Designing a minibinder for a PLAT domain protein

The target is a PLAT domain-containing protein from a plant of the mimosoid clade, and the sequence used here may be just one domain of it. Its binding site combines a short helix and largely hydrophobic loops near the C-terminus with the face of the neighboring strands.

Target sequence: MQQNQCQYLVRVQTGDRSSAGTDSKISLKLFNTLSGESLTVKNLEDWGIMAPGHNYFERGNLDVFSRSSPCIDVCAMTVTSDNTGYKPGWFLDFVEVTISGSISKKISFPVNRWLDSKSGLTVTVDLCSWRGILNPALFSV

The starting design is a helical minibinder of 91 residues: DELTPETRARLVAALKRYYPKVREVSSDQEFLDELQSYIEGAEAARSQAAFDRQMANITQLLFENAVRNPRLRRVVTRLFAEMKRILDQNQ

A model of the two together, with the target as the first chain:
Amino acid sequence: MQQNQCQYLVRVQTGDRSSAGTDSKISLKLFNTLSGESLTVKNLEDWGIMAPGHNYFERGNLDVFSRSSPCIDVCAMTVTSDNTGYKPGWFLDFVEVTISGSISKKISFPVNRWLDSKSGLTVTVDLCSWRGILNPALFSV
Amino acid sequence: DELTPETRARLVAALKRYYPKVREVSSDQEFLDELQSYIEGAEAARSQAAFDRQMANITQLLFENAVRNPRLRRVVTRLFAEMKRILDQNQ
């Protein structure tokens, strides 16, 4: 029996500031800490829906990714940079996830910080508990 | 972290102070009735787990509605900041 499938639309905003862009490989984990369900995208560009040859995660870009995958009631994410390439540092403003199907949900994950060797290469935003939702930056997209 | 009864009471008090401000910026009666019911549930809660369930309902409802209503967003931002300060003072 096949799993219920949902359409995932992921929008990733790179900051519009000096050296914000990256050539590093970016992975994304979408999950729910209460259910334990998760979905990992080892190279987010594999979900990319822009034209072939598009340079993802350039300064100021709003990049769009899409894939059909089993339905998860996503409330948390982890973004990881592998710190490779010419300019590996990355200023990430936010990640927005829209899920369509038997689960219909839109979640914004504010980040507003550098992913690099000095600041940390991994960012987790956990909105599965009500205390995380109180973060004032949730509305600054 | 388990919240003290004092912290839970302060959180409920903040929600009650902000409820009329939310009414000023929203005409969605179903939303307002739902919010009021959840606040009453948080006030009546006798355990951390019951309190947490109501708080989850409250914060999710406020967040979802504030995304679509800029005036509500300003009110909710202030409320959430106050609630975070209360949590930070939990002793």

All structures and outcomes here come from a structure prediction model, and none has been tested by experiment. Each variant edits the binder and is compared with the baseline, the best design up to that point. Edits carry forward only when a variant becomes the new baseline.

D1S/A66M leaves predicted binding about the same. In the binder's opening loop, Ser1 keeps the backbone hydrogen bond that Asp1 makes to target Arg131. On helix 3, Met66 rests against target Phe139 just as alanine does.

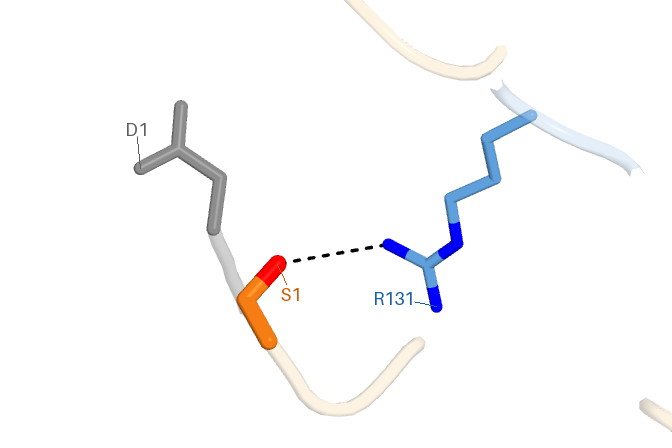
D1S beside target Arg131, with the old side chain in gray, the new one in orange and target residues in blue. The close-ups each come from a single predicted structure, whose polar contacts are dashed; some don't hold up in repeat predictions, and the text doesn't count them.

L11F/M55W is predicted to weaken binding. In the baseline, Met55 on helix 3 lies against target Trp130, which Leu11 on helix 1 only grazes. Two larger aromatic side chains may crowd that tryptophan, but the variant cannot be placed reliably, so its contacts are unknown.

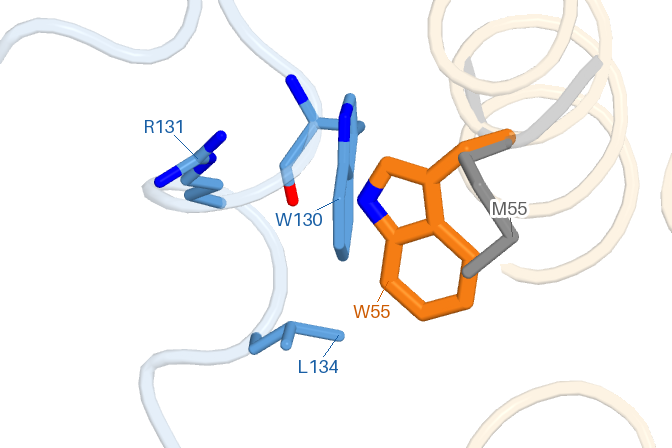
M55W overlaid on the baseline's pose, with target Trp130, Arg131 and Leu134.

M55K/L87F also comes out behind in the prediction. Binder Met55 and Leu87, the latter on helix 4, both meet target Trp130 in the baseline. Either the new charge or the bulkier ring could disturb that fit, though there is no dependable model of the complex to tell which.

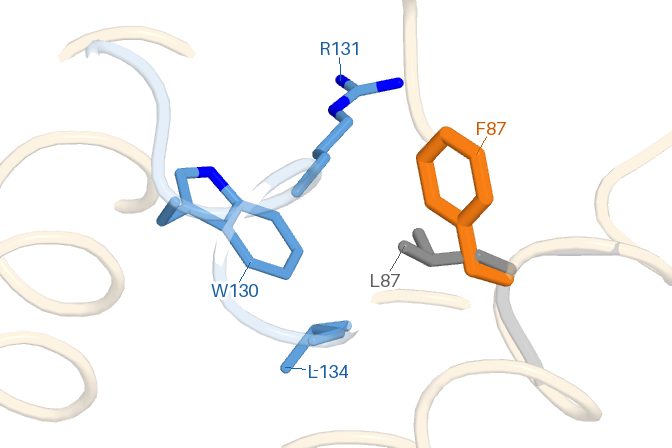
L87F overlaid on the baseline's pose, with target Trp130, Arg131 and Leu134.

With A56L, predicted binding is much stronger, and this variant becomes the baseline. Alanine on helix 3 hardly reaches target Trp130, whereas leucine settles against both Ser129 and Trp130, probably filling a gap with nonpolar surface. Further along the helix, binder Gln60 gains a hydrogen bond to the backbone of target Leu127, and binder Phe63 reaches target Pro110 and Val125.

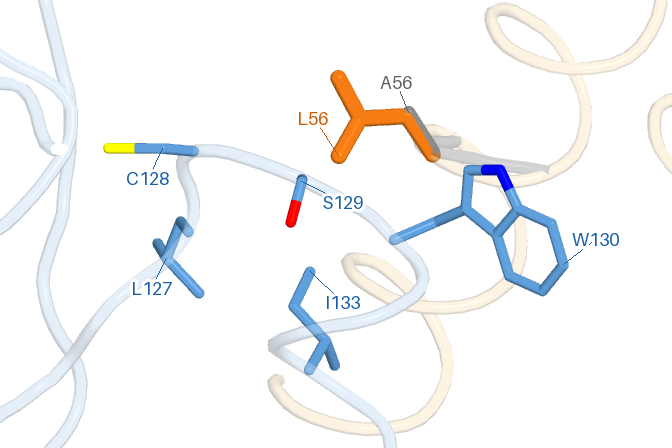
A56L with target Leu127, Ser129, Trp130 and Ile133.

M55F/F63M is computed to be unfavorable. Binder Phe55 still contacts target Trp130. Also on helix 3, Met63 keeps target Pro110, Leu138 and Phe139 but trades Val125, Leu127 and Pro136 for Ile133. The cost could lie in that rearrangement or in the extra bulk at position 55.

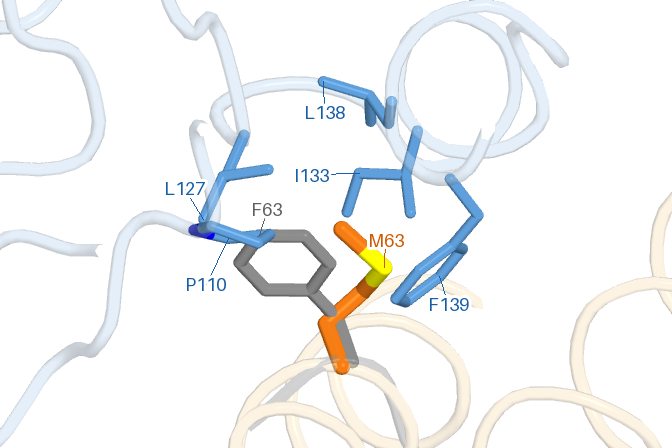
F63M among target Pro110, Ile133, Leu138 and Phe139.

D1A/V67E falls far behind in the prediction. Binder Ala1 loses the backbone hydrogen bond to target Arg131, while Glu67 on helix 3 takes valine's place against target Pro110. A carboxylate is costly to remove from water and gets little back from a proline ring, which makes V67E a plausible cause, although the two edits are not separated.

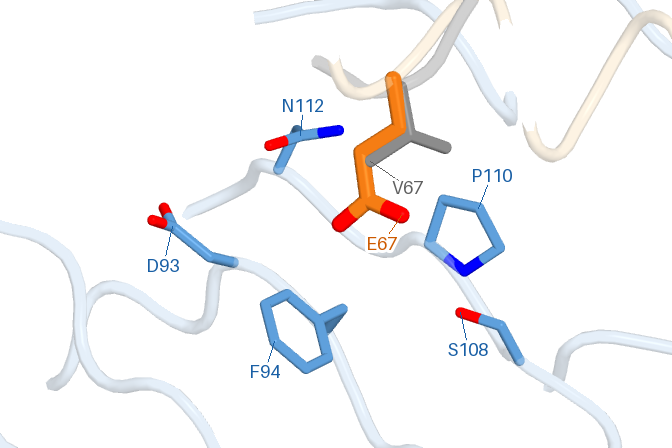
V67E near target Asp93, Phe94 and Pro110.

For R68L, predicted binding is weaker. Arg68 on helix 3 forms a salt bridge with target Asp93 and leans on Asn112. Leucine keeps only the Asn112 contact, so it seems to give up a charge pair without finding a replacement.

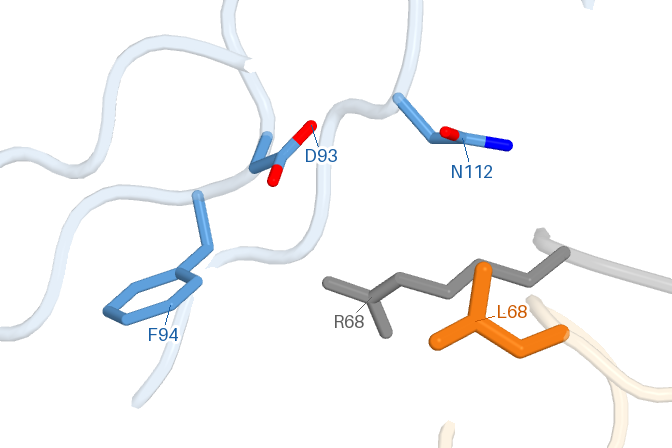
R68L with target Asp93, Phe94 and Asn112.

F63V/R68Y comes out ahead in the prediction, and both edits join the baseline. The smaller Val63 retains only target Pro110 and Phe139 from phenylalanine's broad footprint. Tyr68 gives up the salt bridge but lies against target Phe94 and Glu96, hydrogen bonding to the latter. Binder Val67 also gains target Phe94 and Ser108. Together the edits appear to seat helix 3 better on the strands, though neither can take the credit alone.

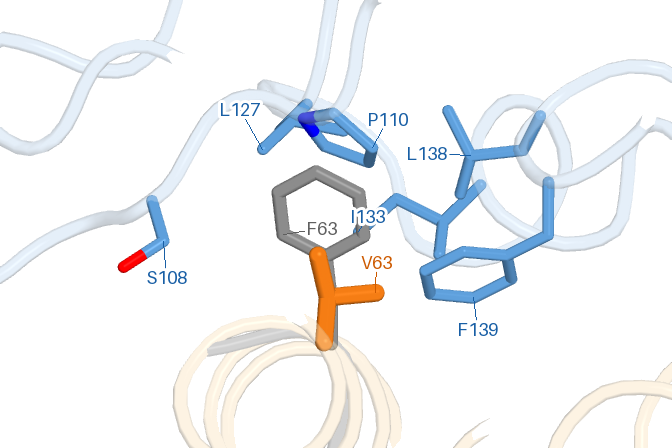
F63V with target Pro110, Leu127, Leu138 and Phe139.

D52N/Y68F is predicted to weaken binding. On helix 3, Asn52 preserves aspartate's hydrogen bond and packing with target Trp130. Binder Phe68 stays on target Phe94 but, lacking the hydroxyl, loses Glu96. That is the visible difference, yet removing the negative charge at position 52 could also be responsible.

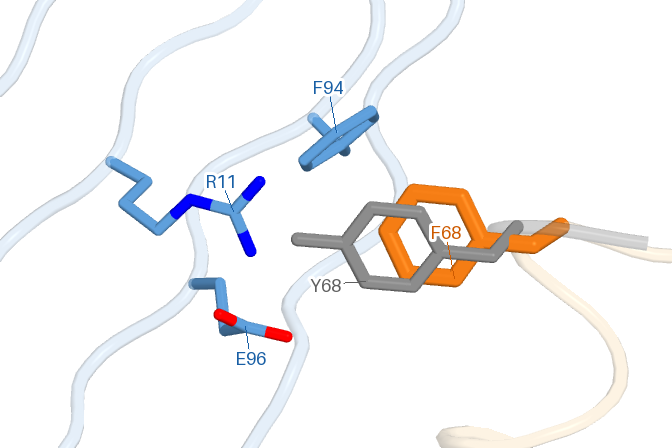
Y68F beside target Arg11, Phe94 and Glu96.

M55D is computed to be highly unfavorable. It replaces the binder methionine that covers target Trp130 with a short, charged side chain, and no reliable binding arrangement emerges. As a single edit, it is good evidence that this position needs nonpolar surface next to the indole ring.

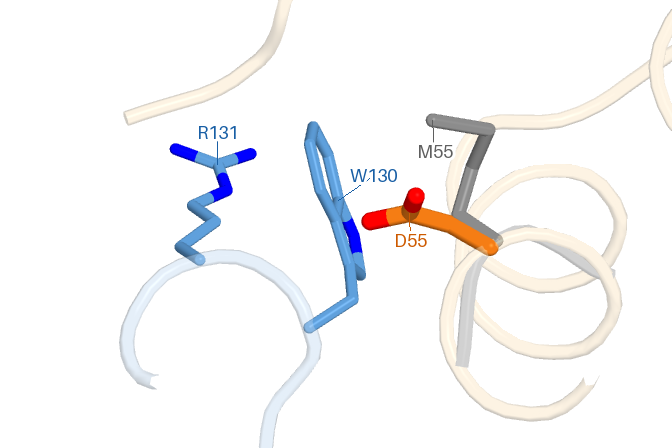
M55D overlaid on the baseline's pose, with target Trp130 and Arg131.

With R73M/F80E, predicted binding is much weaker. Both positions are on helix 4. Met73 loses arginine's contact with target Phe139 and only brushes Leu138, while Glu80 keeps target Leu134 but loses Ile133. Putting a charge where phenylalanine covered these hydrophobic residues is a likely problem, and the contacts of helix 3 shift as well.

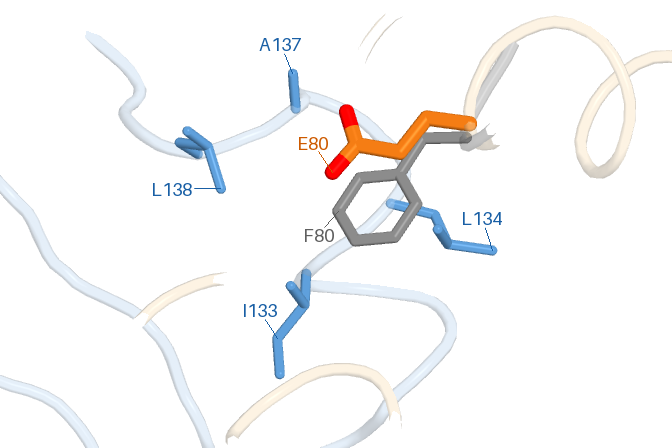
F80E with target Ile133, Leu134 and Leu138.

L11K/L87F comes out far behind in the prediction. In the current baseline both binder leucines touch target Trp130, and Leu87 also meets Arg131. The variant's placement is too uncertain to interpret, but a lysine beside the indole, crowding from phenylalanine, or both could account for the loss.

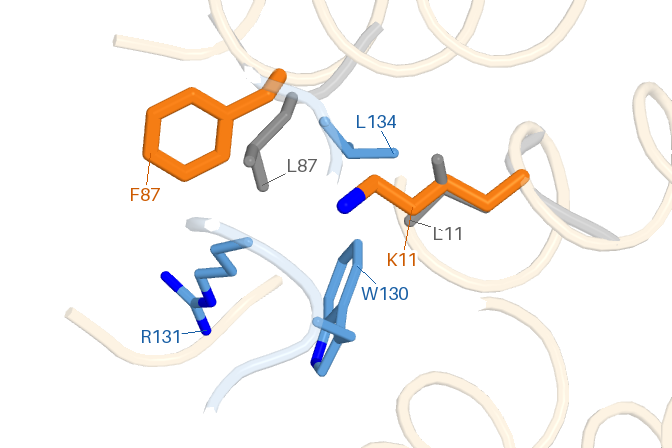
L11K and L87F overlaid on the baseline's pose, with target Trp130, Arg131 and Leu134.

E64A/R73A is predicted to strengthen binding and becomes the baseline. On helix 3, Glu64 rests against target Lys106, whereas Ala64 just skims Ser108. Binder Ala73 keeps arginine's contact with target Phe139. These contacts do not explain the gain, although alanine generally favors helices and has no flexible side chain to immobilize on binding.

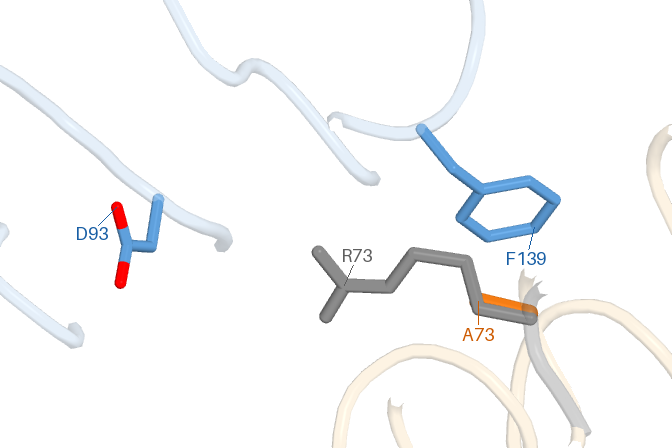
R73A with target Asp93 and Phe139.

For V63W/A64D, predicted binding is far weaker. Binder Trp63 adds target Leu127 and Leu138 to valine's contacts, and Asp64 meets target Ile107 and hydrogen bonds to the backbone of Ser108. However, binder Val67 loses target Phe94. The large ring may displace helix 3, or the aspartate may be costly to bury. More contacts need not mean a better fit.

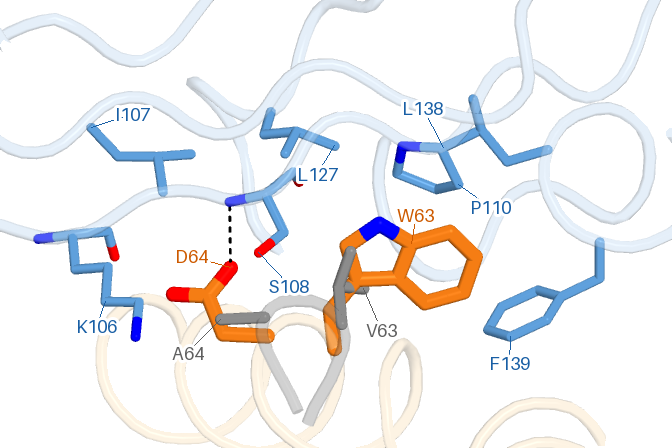
V63W and A64D with target Ile107, Ser108, Pro110, Leu127 and Leu138.

L3V makes little difference to predicted binding. Leu3 in the opening loop lies against target Trp130 and Arg131, and the shorter valine scarcely reaches either. That packing therefore seems to contribute little.

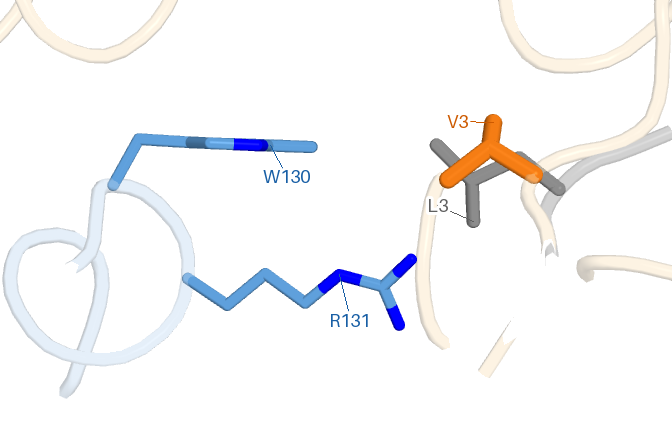
L3V beside target Trp130 and Arg131.

F80M comes out about level in the prediction. Binder Met80 still covers target Ile133 and Leu134, though it loses Leu138. A flexible hydrophobic side chain can apparently stand in for the aromatic ring here.

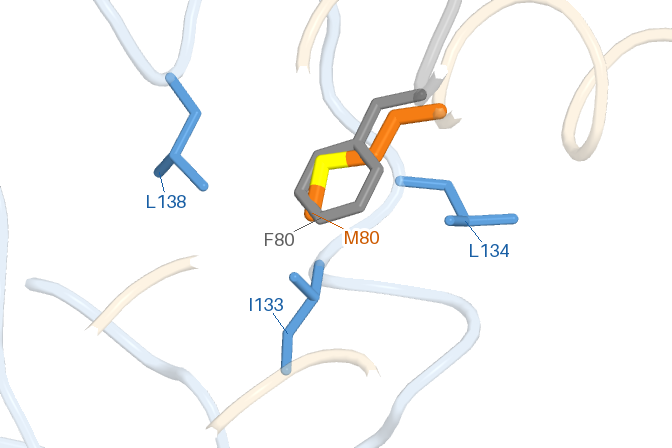
F80M with target Ile133, Leu134 and Leu138.

L56S/R74M is computed to be unfavorable. Binder Ser56 loses leucine's contact with target Ser129 and only grazes Trp130, while position 74 on helix 4 has no consistent target contact before or after. Given the earlier result for A56L, reopening the gap at position 56 is the likelier cause.

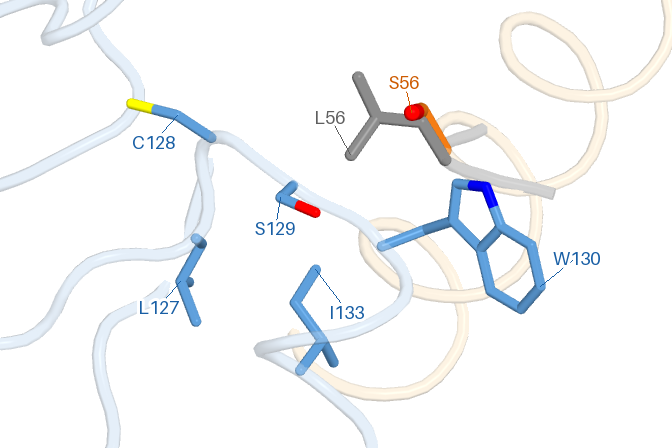
L56S with target Leu127, Ser129, Trp130 and Ile133.

With M55V, predicted binding is essentially unchanged. Valine sits against target Trp130 as methionine does. This suggests that a modest nonpolar side chain is enough at binder position 55, where the variants carrying charged or aromatic residues all fall behind.

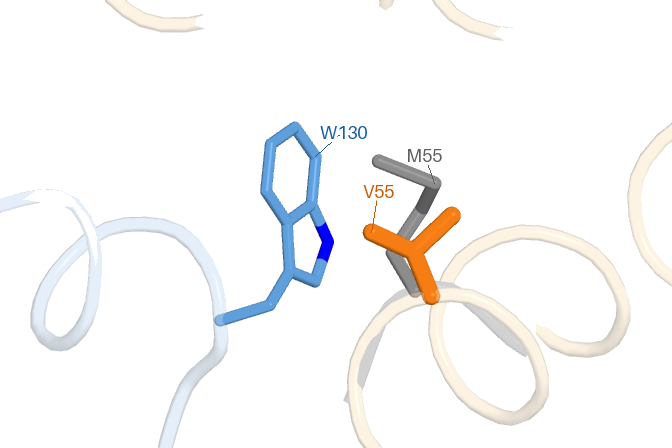
M55V beside target Trp130.

Y68I is computed to be roughly neutral. Binder Ile68 keeps target Phe94 and loses the hydrogen bond to Glu96, so that bond appears dispensable in this baseline. This casts more suspicion on D52N in the earlier D52N/Y68F pair, although isoleucine and phenylalanine may simply fit differently.

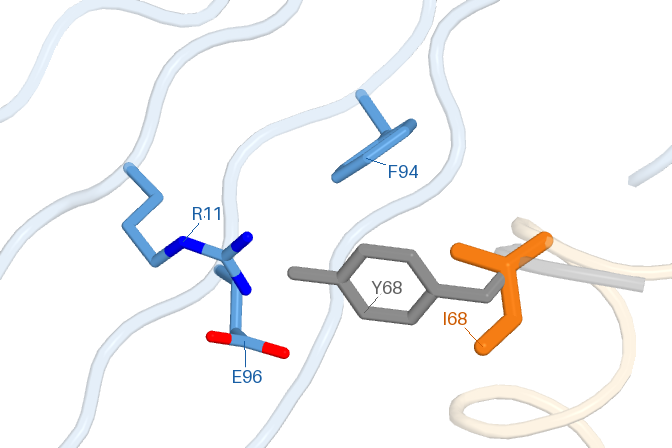
Y68I beside target Arg11, Phe94 and Glu96.

The best design overall carries A56L/F63V/E64A/R68Y/R73A. Its modelled interface is confident, and it comes out far ahead of the start in the prediction.

Final sequence: DELTPETRARLVAALKRYYPKVREVSSDQEFLDELQSYIEGAEAARSQAAFDRQMLNITQLLVANAVYNPRLARVVTRLFAEMKRILDQNQ

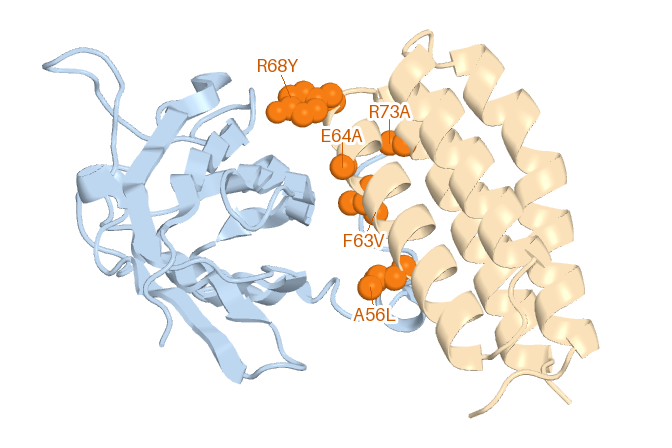
The final complex, with the target in pale blue, the binder in pale orange and the side chains that differ from the start as orange spheres.

Against this target, the predictions favor a close, mostly nonpolar enclosure for Trp130. On the binder, that means leucine at position 56, the clearest single gain, and methionine or valine at 55. Leu11, Leu87 and the hydrogen-bonding Asp52 are worth keeping, though they are only tested in paired edits. Next door, target Ile133 and Leu134 suit phenylalanine or methionine at binder position 80.

Toward the target's strands, the predictions favor binder Val63 and Val67 against Pro110, together with tyrosine or isoleucine at 68 to reach target Phe94. Alanines at binder positions 64 and 73 are favorable as a pair. The clearest thing to avoid is a charge at 55. Paired edits also argue against charges at 11, 67 and 80, aromatic rings at 11, 55 and 87, and tryptophan at 63 combined with aspartate at 64.